The target is a calcium-binding protein from Actinomycetes.

Target sequence: MTSLSDAELDALVEQAIVDAYDEREQHAAFHALLEEHLIMPFQTSVLGVQVTVTKIDTSPGGEIVGICTRGKHRQAIGILSLPLPTPRPVGAEWIDAYRHWAC

Starting nanobody, numbered sequentially rather than by an antibody scheme: QVQLQESGGGLVQAGGSLRLSCTTSGFTFSNNTLSWFRQAPGEEREFVGAINVIFEITDYADSVKGRFTISRDNAKNTFYLQMNSLKTEDTAVYYCAKAASYMEYRYASGENYWGQGTQVTVSS

The two are predicted to dock like this:
């Protein structure tokens, strides 16, 4: 499956936020789903250079971030800003749902 | 709060060199990428290059590759754009910018944090 319809994404969003009533709770709900379903590590790119996403975390403002590593260095980057590899990591549909919700 | 200020612009002959500085403060965001843009009269702002300070990697527009270099002075929160082999086409106001999100480092967005700009004029 290469992409989900709007209806399929709506269903994933509704599942994610069923018990989350404000924006902060909704970010946290997506964070929990990504921790459960997104298989890491996976590769992404920063300024055209391949780097590894090793885990996810939450920024101080509640945004979901990928912890990107290159050698000894680590950097948190918003998960929606990271290009996904081909093939996409297992669980990437939850990144799509998070993007759909944030739009 | 993020504040950006450019300096070092001026008049230089074609073939010459100039170094611009961007002094930054309020770097508490998770996004550690700084970009340089430029704007010629009557044109939109154009991406010049970017640096990610954590991974120590750079990206450049094709028009400036091999002539311009971005670097950082860790001790002074200062980023530099070293411009060599300048051409009259490089005449523009140069801006230091920080995007609200990483994926937008190449795009001139109103949501970016912008400096005030510094004029570079390359004469023939």
């Amino acid at each position: 499956m290469t992409s989900l319809s709007d209806a399929e994404l709506d269903a994933l969003v509704e599942q994610a936020i069923v018990d989350a009533y404000d924006e902060r709770e909704q970010h946290a709900a997506f964070h929990a789903l990504l921790e459960e379903h997104l298989i890491m590590p996976f590769q992404t790119s920063v300024l055209g250079v391949q780097v590894t996403v090793t885990k996810i975390d939450t920024s101080p403002g509640g945004e979901i971030v990928g912890i990107c590593t290159r050698g000894k260095h680590r950097q948190a980057i918003g998960i929606l800003s990271l290009p996904l590899p081909t093939p996409r990591p297992v669980g990437a549909e939850w990144i799509d749902a998070y993007r759909h919700w944030a739009c | 709060q993020v504040q950006l200020q450019e300096s070092g612009g001026g008049l230089v002959q074609a073939g010459g060199s100039l170094r611009l500085s961007c002094t930054t403060s309020g770097f508490t965001f998770s996004n550690n990428t700084l970009s340089w843009f430029r704007q010629a009269p009557g044109e939109e702002r154009e991406f010049v290059g970017a640096i990610n300070v954590i991974f120590e990697i750079t990206d450049y527009a094709d028009s400036v590759k091999g002539r311009f270099t971005i670097s950082r002075d860790n001790a002074k929160n200062t980023f530099y754009l070293q411009m060599n082999s300048l051409k009259t086409e490089d005449t523009a106001v140069y801006y230091c910018a920080k995007a609200a999100s990483y994926m937008e480092y190449r795009y001139a967005s109103g949501e970016n944090y912008w400096g005030q700009g510094t004029q570079v004029t390359v004469s023939s």

All structures and binding changes described here were computed, not measured in the lab.

The first candidate, Ile54→Met + Tyr102→Asn, was predicted to strengthen binding. In CDR2, Met54 kept isoleucine's contact with target Gln75 and also reached His73. In CDR3, Tyr102 had lain against target Val46, Leu47, Ile77 and Ser81 and hydrogen-bonded to the Leu47 backbone; the smaller asparagine touched Val46 and bonded to the Ser45 backbone instead. Binder Ile57 and Met103 also picked up target Arg70 and Leu82, respectively. Either swap may have driven the gain, and both entered the template, the best design so far.

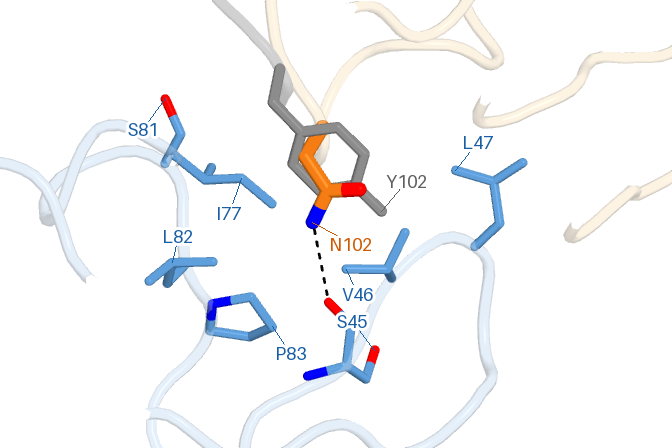
Tyr102→Asn near target Ser45, Val46, Leu47 and Ser81, with the old side chain gray, the new one orange and target residues blue. The close-ups each come from a single predicted structure, whose polar contacts are dashed; only those that persist from model to model count as bonds in the text.

Ile51→Leu + Asn52→Pro, both in CDR2, gave a large predicted loss. Ile51 had only grazed target Leu47, whereas Asn52 had rested on Val46 and Leu47 and hydrogen-bonded to Gln75. No reliable pose emerged, but proline lacks asparagine's amide and restricts the backbone, either of which could have mattered.

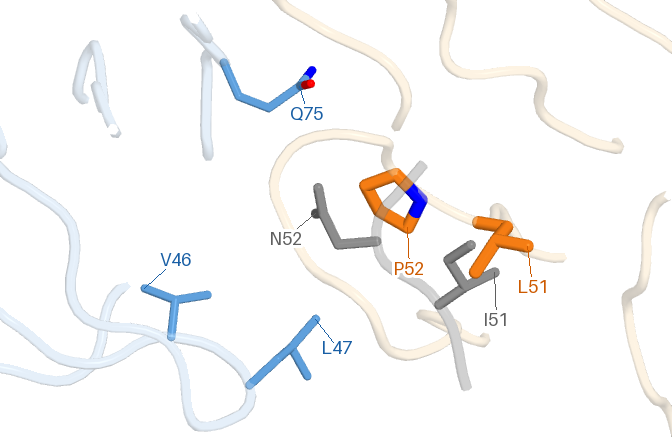
Ile51→Leu + Asn52→Pro beside target Val46, Leu47 and Gln75.

Thr33→Phe, in CDR1, was predicted to be strongly deleterious. Threonine had sat against target Leu47, and the candidate could not be placed with confidence. An aromatic ring was probably too large for that space.

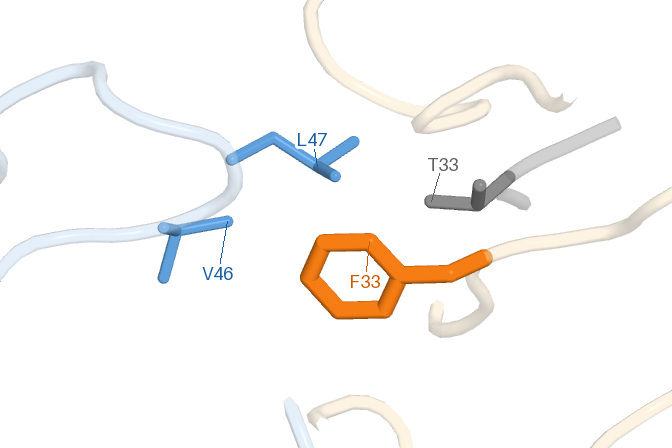
Thr33→Phe with target Val46 and Leu47.

Asn52→Thr + Ser101→Ile ranked far lower than the template, with no dependable pose. Threonine may be too short to reproduce the bond from Asn52 to target Gln75, while isoleucine added bulk in CDR3 where serine had just brushed target Ser81.

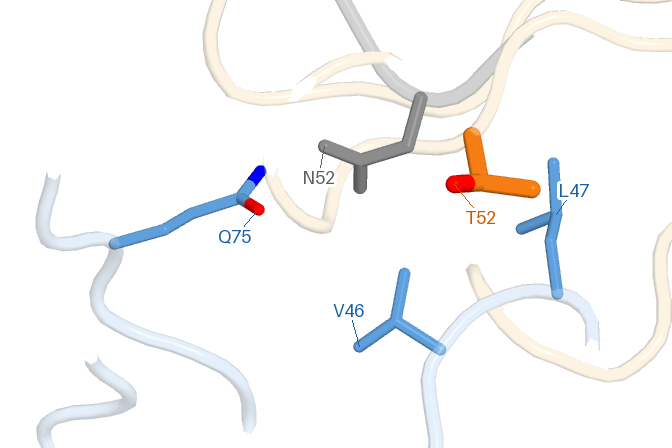
Asn52→Thr overlaid on the template's pose, near target Val46, Leu47 and Gln75.

Met54→Leu + Met103→Glu was predicted to weaken binding greatly. Met54 had contacted target His73 and Gln75, and Met103 had covered target Ser81, Leu82 and Pro83. The new arrangement was uncertain, but a charge beside nonpolar leucine and proline could be costly, as could shorter reach at binder position 54.

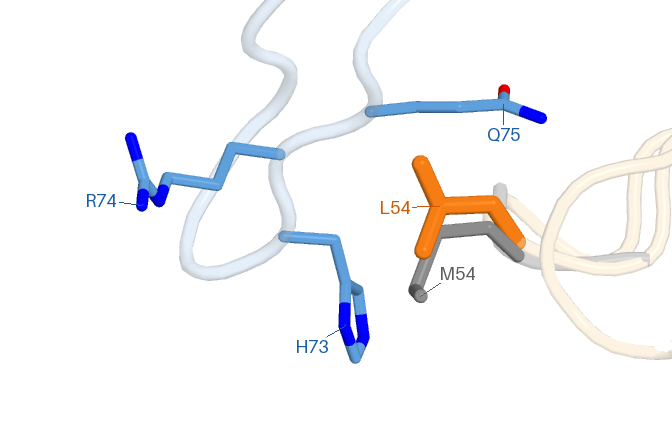
Met54→Leu overlaid on the template's pose, beside target His73, Arg74 and Gln75.

Phe29→Ile, in CDR1, brought a predicted gain and was carried forward. Neither side chain made a lasting contact with the target. Elsewhere, binder Ala50 met target Leu47 as binder Asp59 left it, and the backbone of binder Asn102 gained a hydrogen bond to target Ser81. The effect was presumably indirect, perhaps through a shift in how the loops sat.

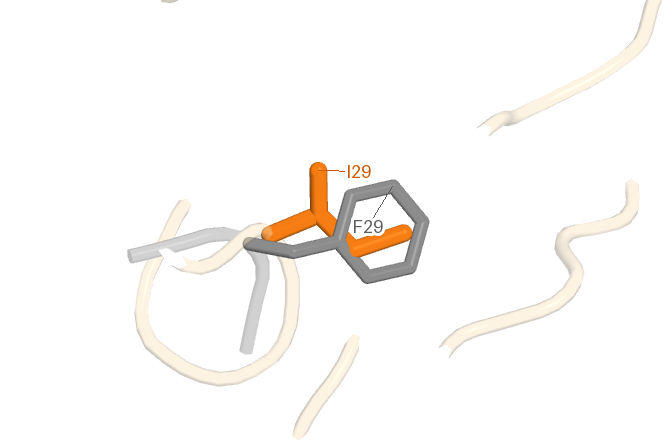
Phe29→Ile, with no target residue near enough to be drawn.

Asn102→Leu + Glu104→Asn was predicted to be beneficial and became the template. Leu102 gave up the bond to the target's Ser45 backbone but nestled against Val46 and Ile77, a nonpolar pair suited to leucine. Binder residues 102 and 103 both now formed main-chain hydrogen bonds with the backbone of target Ser81, although Asn52 lost touch with target Leu47 and Met103 with target Leu82. Position 104 had no steady contact before or after. The contacts pointed to leucine, but removing glutamate's charge may also have helped against this acidic target.

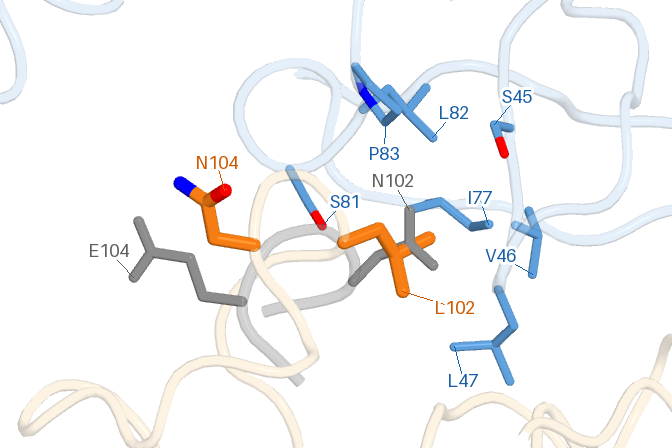
Asn102→Leu + Glu104→Asn with target Ser45, Val46, Ile77 and Ser81.

For Asn52→Arg + Ser101→Val, the predicted loss was large and the binding mode unresolved. Asn52 had fitted against target Val46 while bonding to Gln75, a setting that may not hold a long, charged arginine. Valine could also have crowded target Leu80 and Ser81, which binder Ser101 had skimmed.

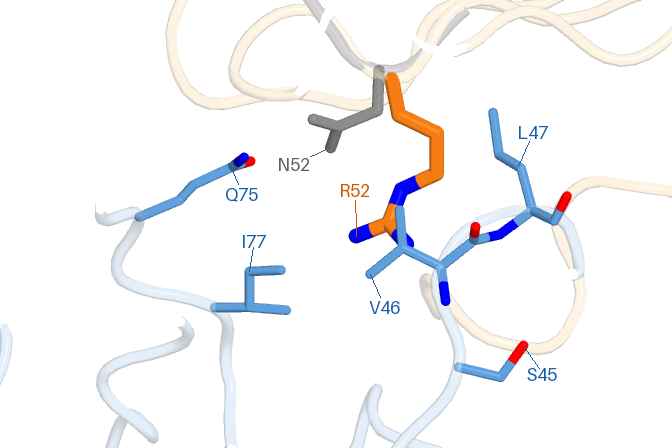
Asn52→Arg overlaid on the template's pose, among target Val46, Leu47, Gln75 and Ile77.

The candidate carrying Thr33→Ile + Thr58→Val ranked much lower and yielded no trustworthy complex. Thr33 had leaned on target Leu47, which Thr58 in CDR2 scarcely reached. Both swaps removed a hydroxyl, so extra hydrophobicity near that leucine was apparently no advantage in itself.

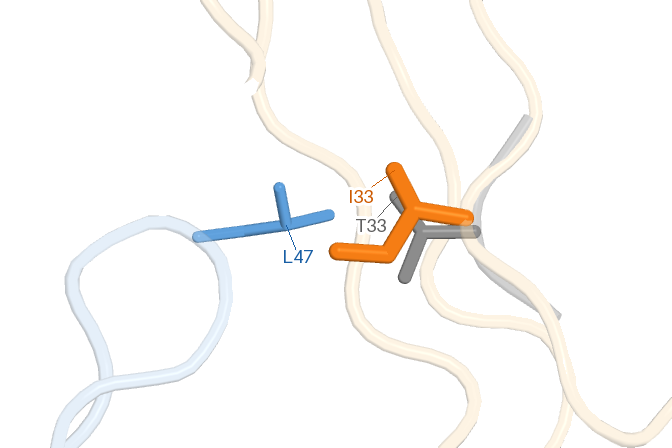
Thr33→Ile overlaid on the template's pose, next to target Leu47.

Thr33→Arg was predicted to weaken binding sharply. It put a long, charged side chain where threonine had met nonpolar target Leu47, and no clear pose resulted. Phenylalanine, isoleucine and arginine are all larger than threonine, suggesting that room here was limited.

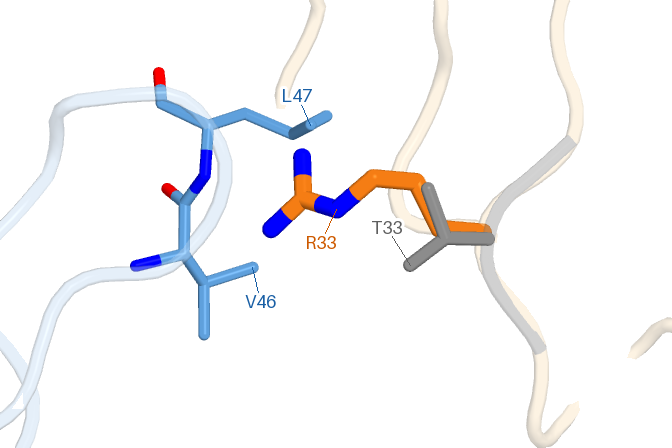
Thr33→Arg overlaid on the template's pose, by target Val46 and Leu47.

Ser101→Tyr produced a steep predicted loss. Serine had made only glancing contact with target Leu80 and Ser81, yet with tyrosine the nanobody had no convincing placement. A residue with little contact may still need to be small for its loop to settle against the target.

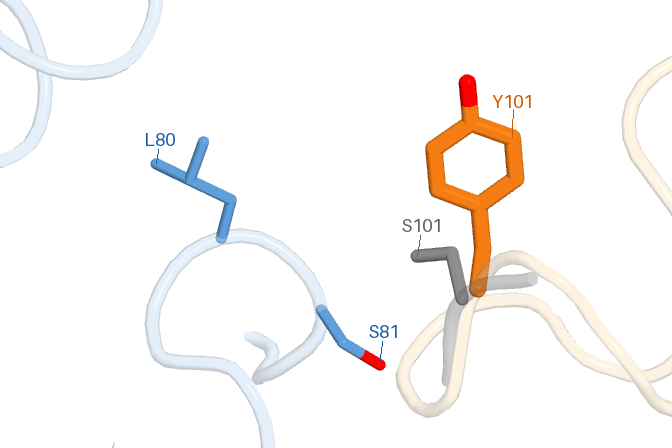
Ser101→Tyr overlaid on the template's pose, near target Leu80 and Ser81.

Asn31→Tyr + Phe55→Ser was predicted to be highly deleterious, leaving the pose in doubt. Asn31, in CDR1, had hardly touched target Gln75. Phe55, in CDR2, had been surrounded by target Val46, Val51, Cys68, Thr69, Arg70, His73, Arg74 and Gln75, with its backbone hydrogen-bonded to Arg70. Serine could fill little of that pocket, making it the likelier cause.

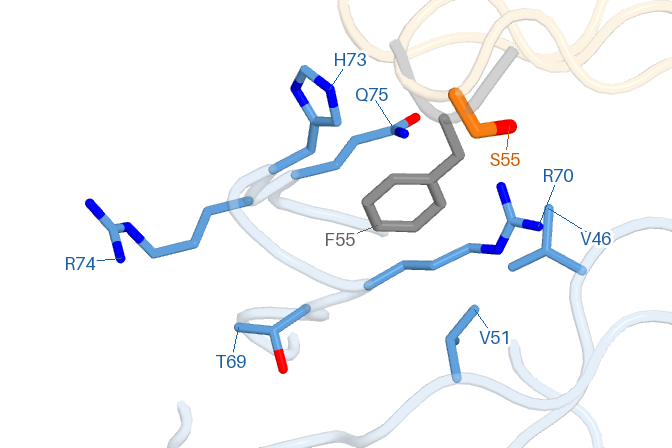
Phe55→Ser overlaid on the template's pose, amid target Val46, Val51, Arg70, His73 and Gln75.

Met54→Leu + Phe55→Leu ranked far lower. Leu54 held target Gln75 but lost His73, and Leu55 stayed in the pocket without packing against target Val51, Thr69 or Arg70. The hydrogen bonds from binder Asn52 to target Gln75 and from binder Met103 to target Ser81 also disappeared. New backbone bonds from binder Asn31 and Glu56 to target Gln75 and Arg70, respectively, and a Glu56 contact with target His73 did not compensate. Reach and shape seemed to matter beyond hydrophobicity alone.

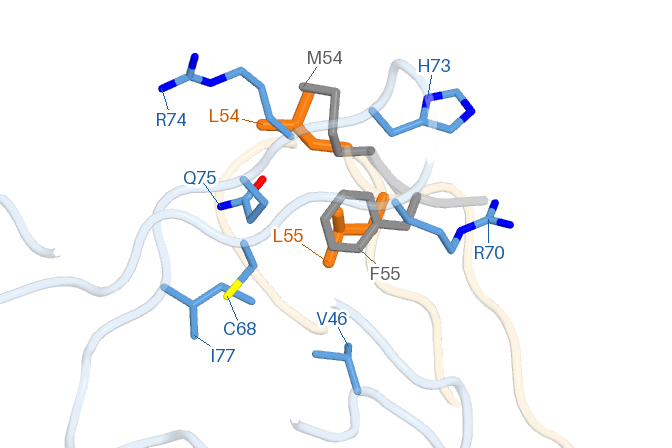
Met54→Leu + Phe55→Leu with target Val46, Cys68, Arg70, His73 and Gln75.

With Met54→Phe, binding was predicted to weaken severely. Methionine had lain along target His73 and Gln75, and its replacement gave no credible pose. A rigid ring probably could not follow that surface as a flexible chain did.

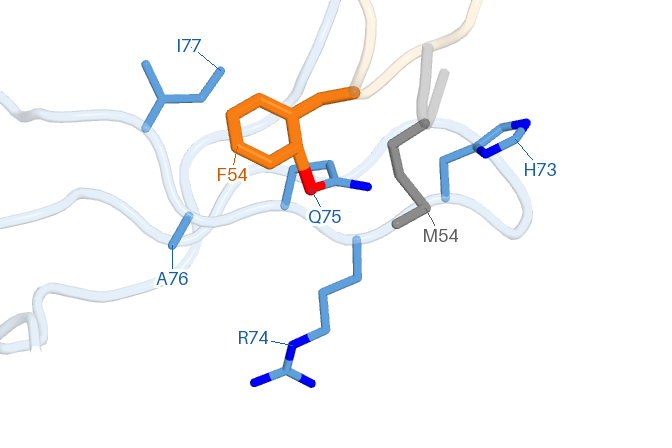
Met54→Phe beside target His73, Arg74 and Gln75.

Asn31→Tyr + Ser101→Val led to a large predicted loss and no settled complex. Both swaps enlarged residues at the rim, Asn31 near target Gln75 and Ser101 near target Leu80 and Ser81. Each had appeared in an earlier low-ranking pair but never alone, so their effects could not be separated.

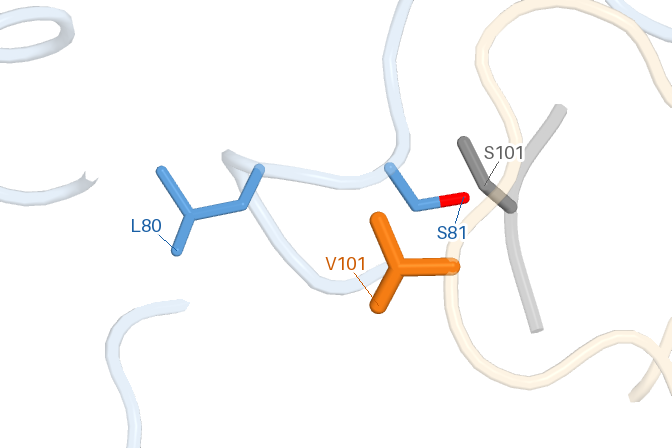
Ser101→Val overlaid on the template's pose, with target Leu80 and Ser81.

Asn31→His + Ala100→Gly was predicted to be neutral, and the template stayed unchanged. Like the residues they replaced, His31 only brushed target Gln75 and Gly100, in CDR3, only brushed target Ser81. Binder Met103 regained target Leu82 without evident benefit.

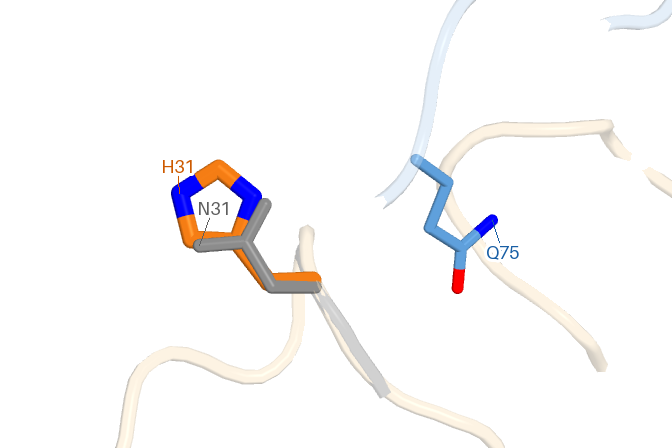
Asn31→His near target Gln75.

The best design overall carried Phe29→Ile + Ile54→Met + Tyr102→Leu + Glu104→Asn. It ranked far higher than the starting nanobody, and its interface was predicted with confidence.

Final sequence: QVQLQESGGGLVQAGGSLRLSCTTSGFTISNNTLSWFRQAPGEEREFVGAINVMFEITDYADSVKGRFTISRDNAKNTFYLQMNSLKTEDTAVYYCAKAASLMNYRYASGENYWGQGTQVTVSS

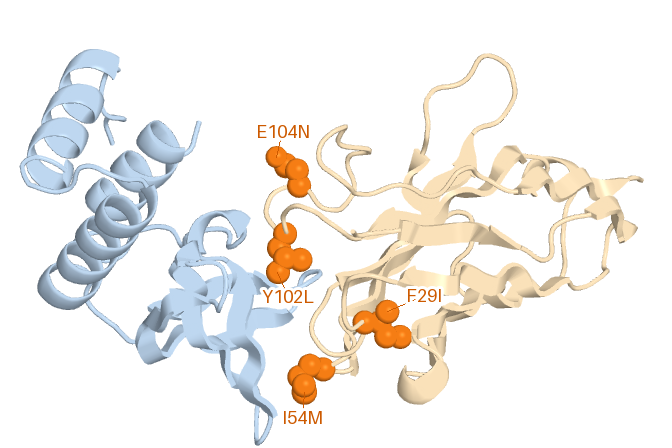
The whole final complex, with the target pale blue, the binder pale orange and side chains that differ from the start as orange spheres.

Against this target, the predictions favor an interface centered on CDR2. Binder Phe55 fills the pocket between target Val46, Val51 and the stretch from Cys68 to Gln75, flexible Met54 spans target His73 and Gln75, and Asn52 offers an amide to that same glutamine. Binder Thr33, Ala50, Ile57 and Tyr105 surround target Leu47. In CDR3, the favored arrangement has aliphatic Leu102 against target Val46 and Ile77, Met103 on target Pro83, and backbone bonds from both to target Ser81. Away from the contact surface, isoleucine is preferred to phenylalanine at binder position 29, while Asn104 has support only in combination with Leu102.

The clearest things to avoid in the binder, each shown by single swaps, are large residues at 33 and an aromatic ring at 54 or 101. Paired swaps also argue, less directly, against replacing Asn52, shrinking Phe55, using leucine at 54, branching at 101 or placing an acid at 103.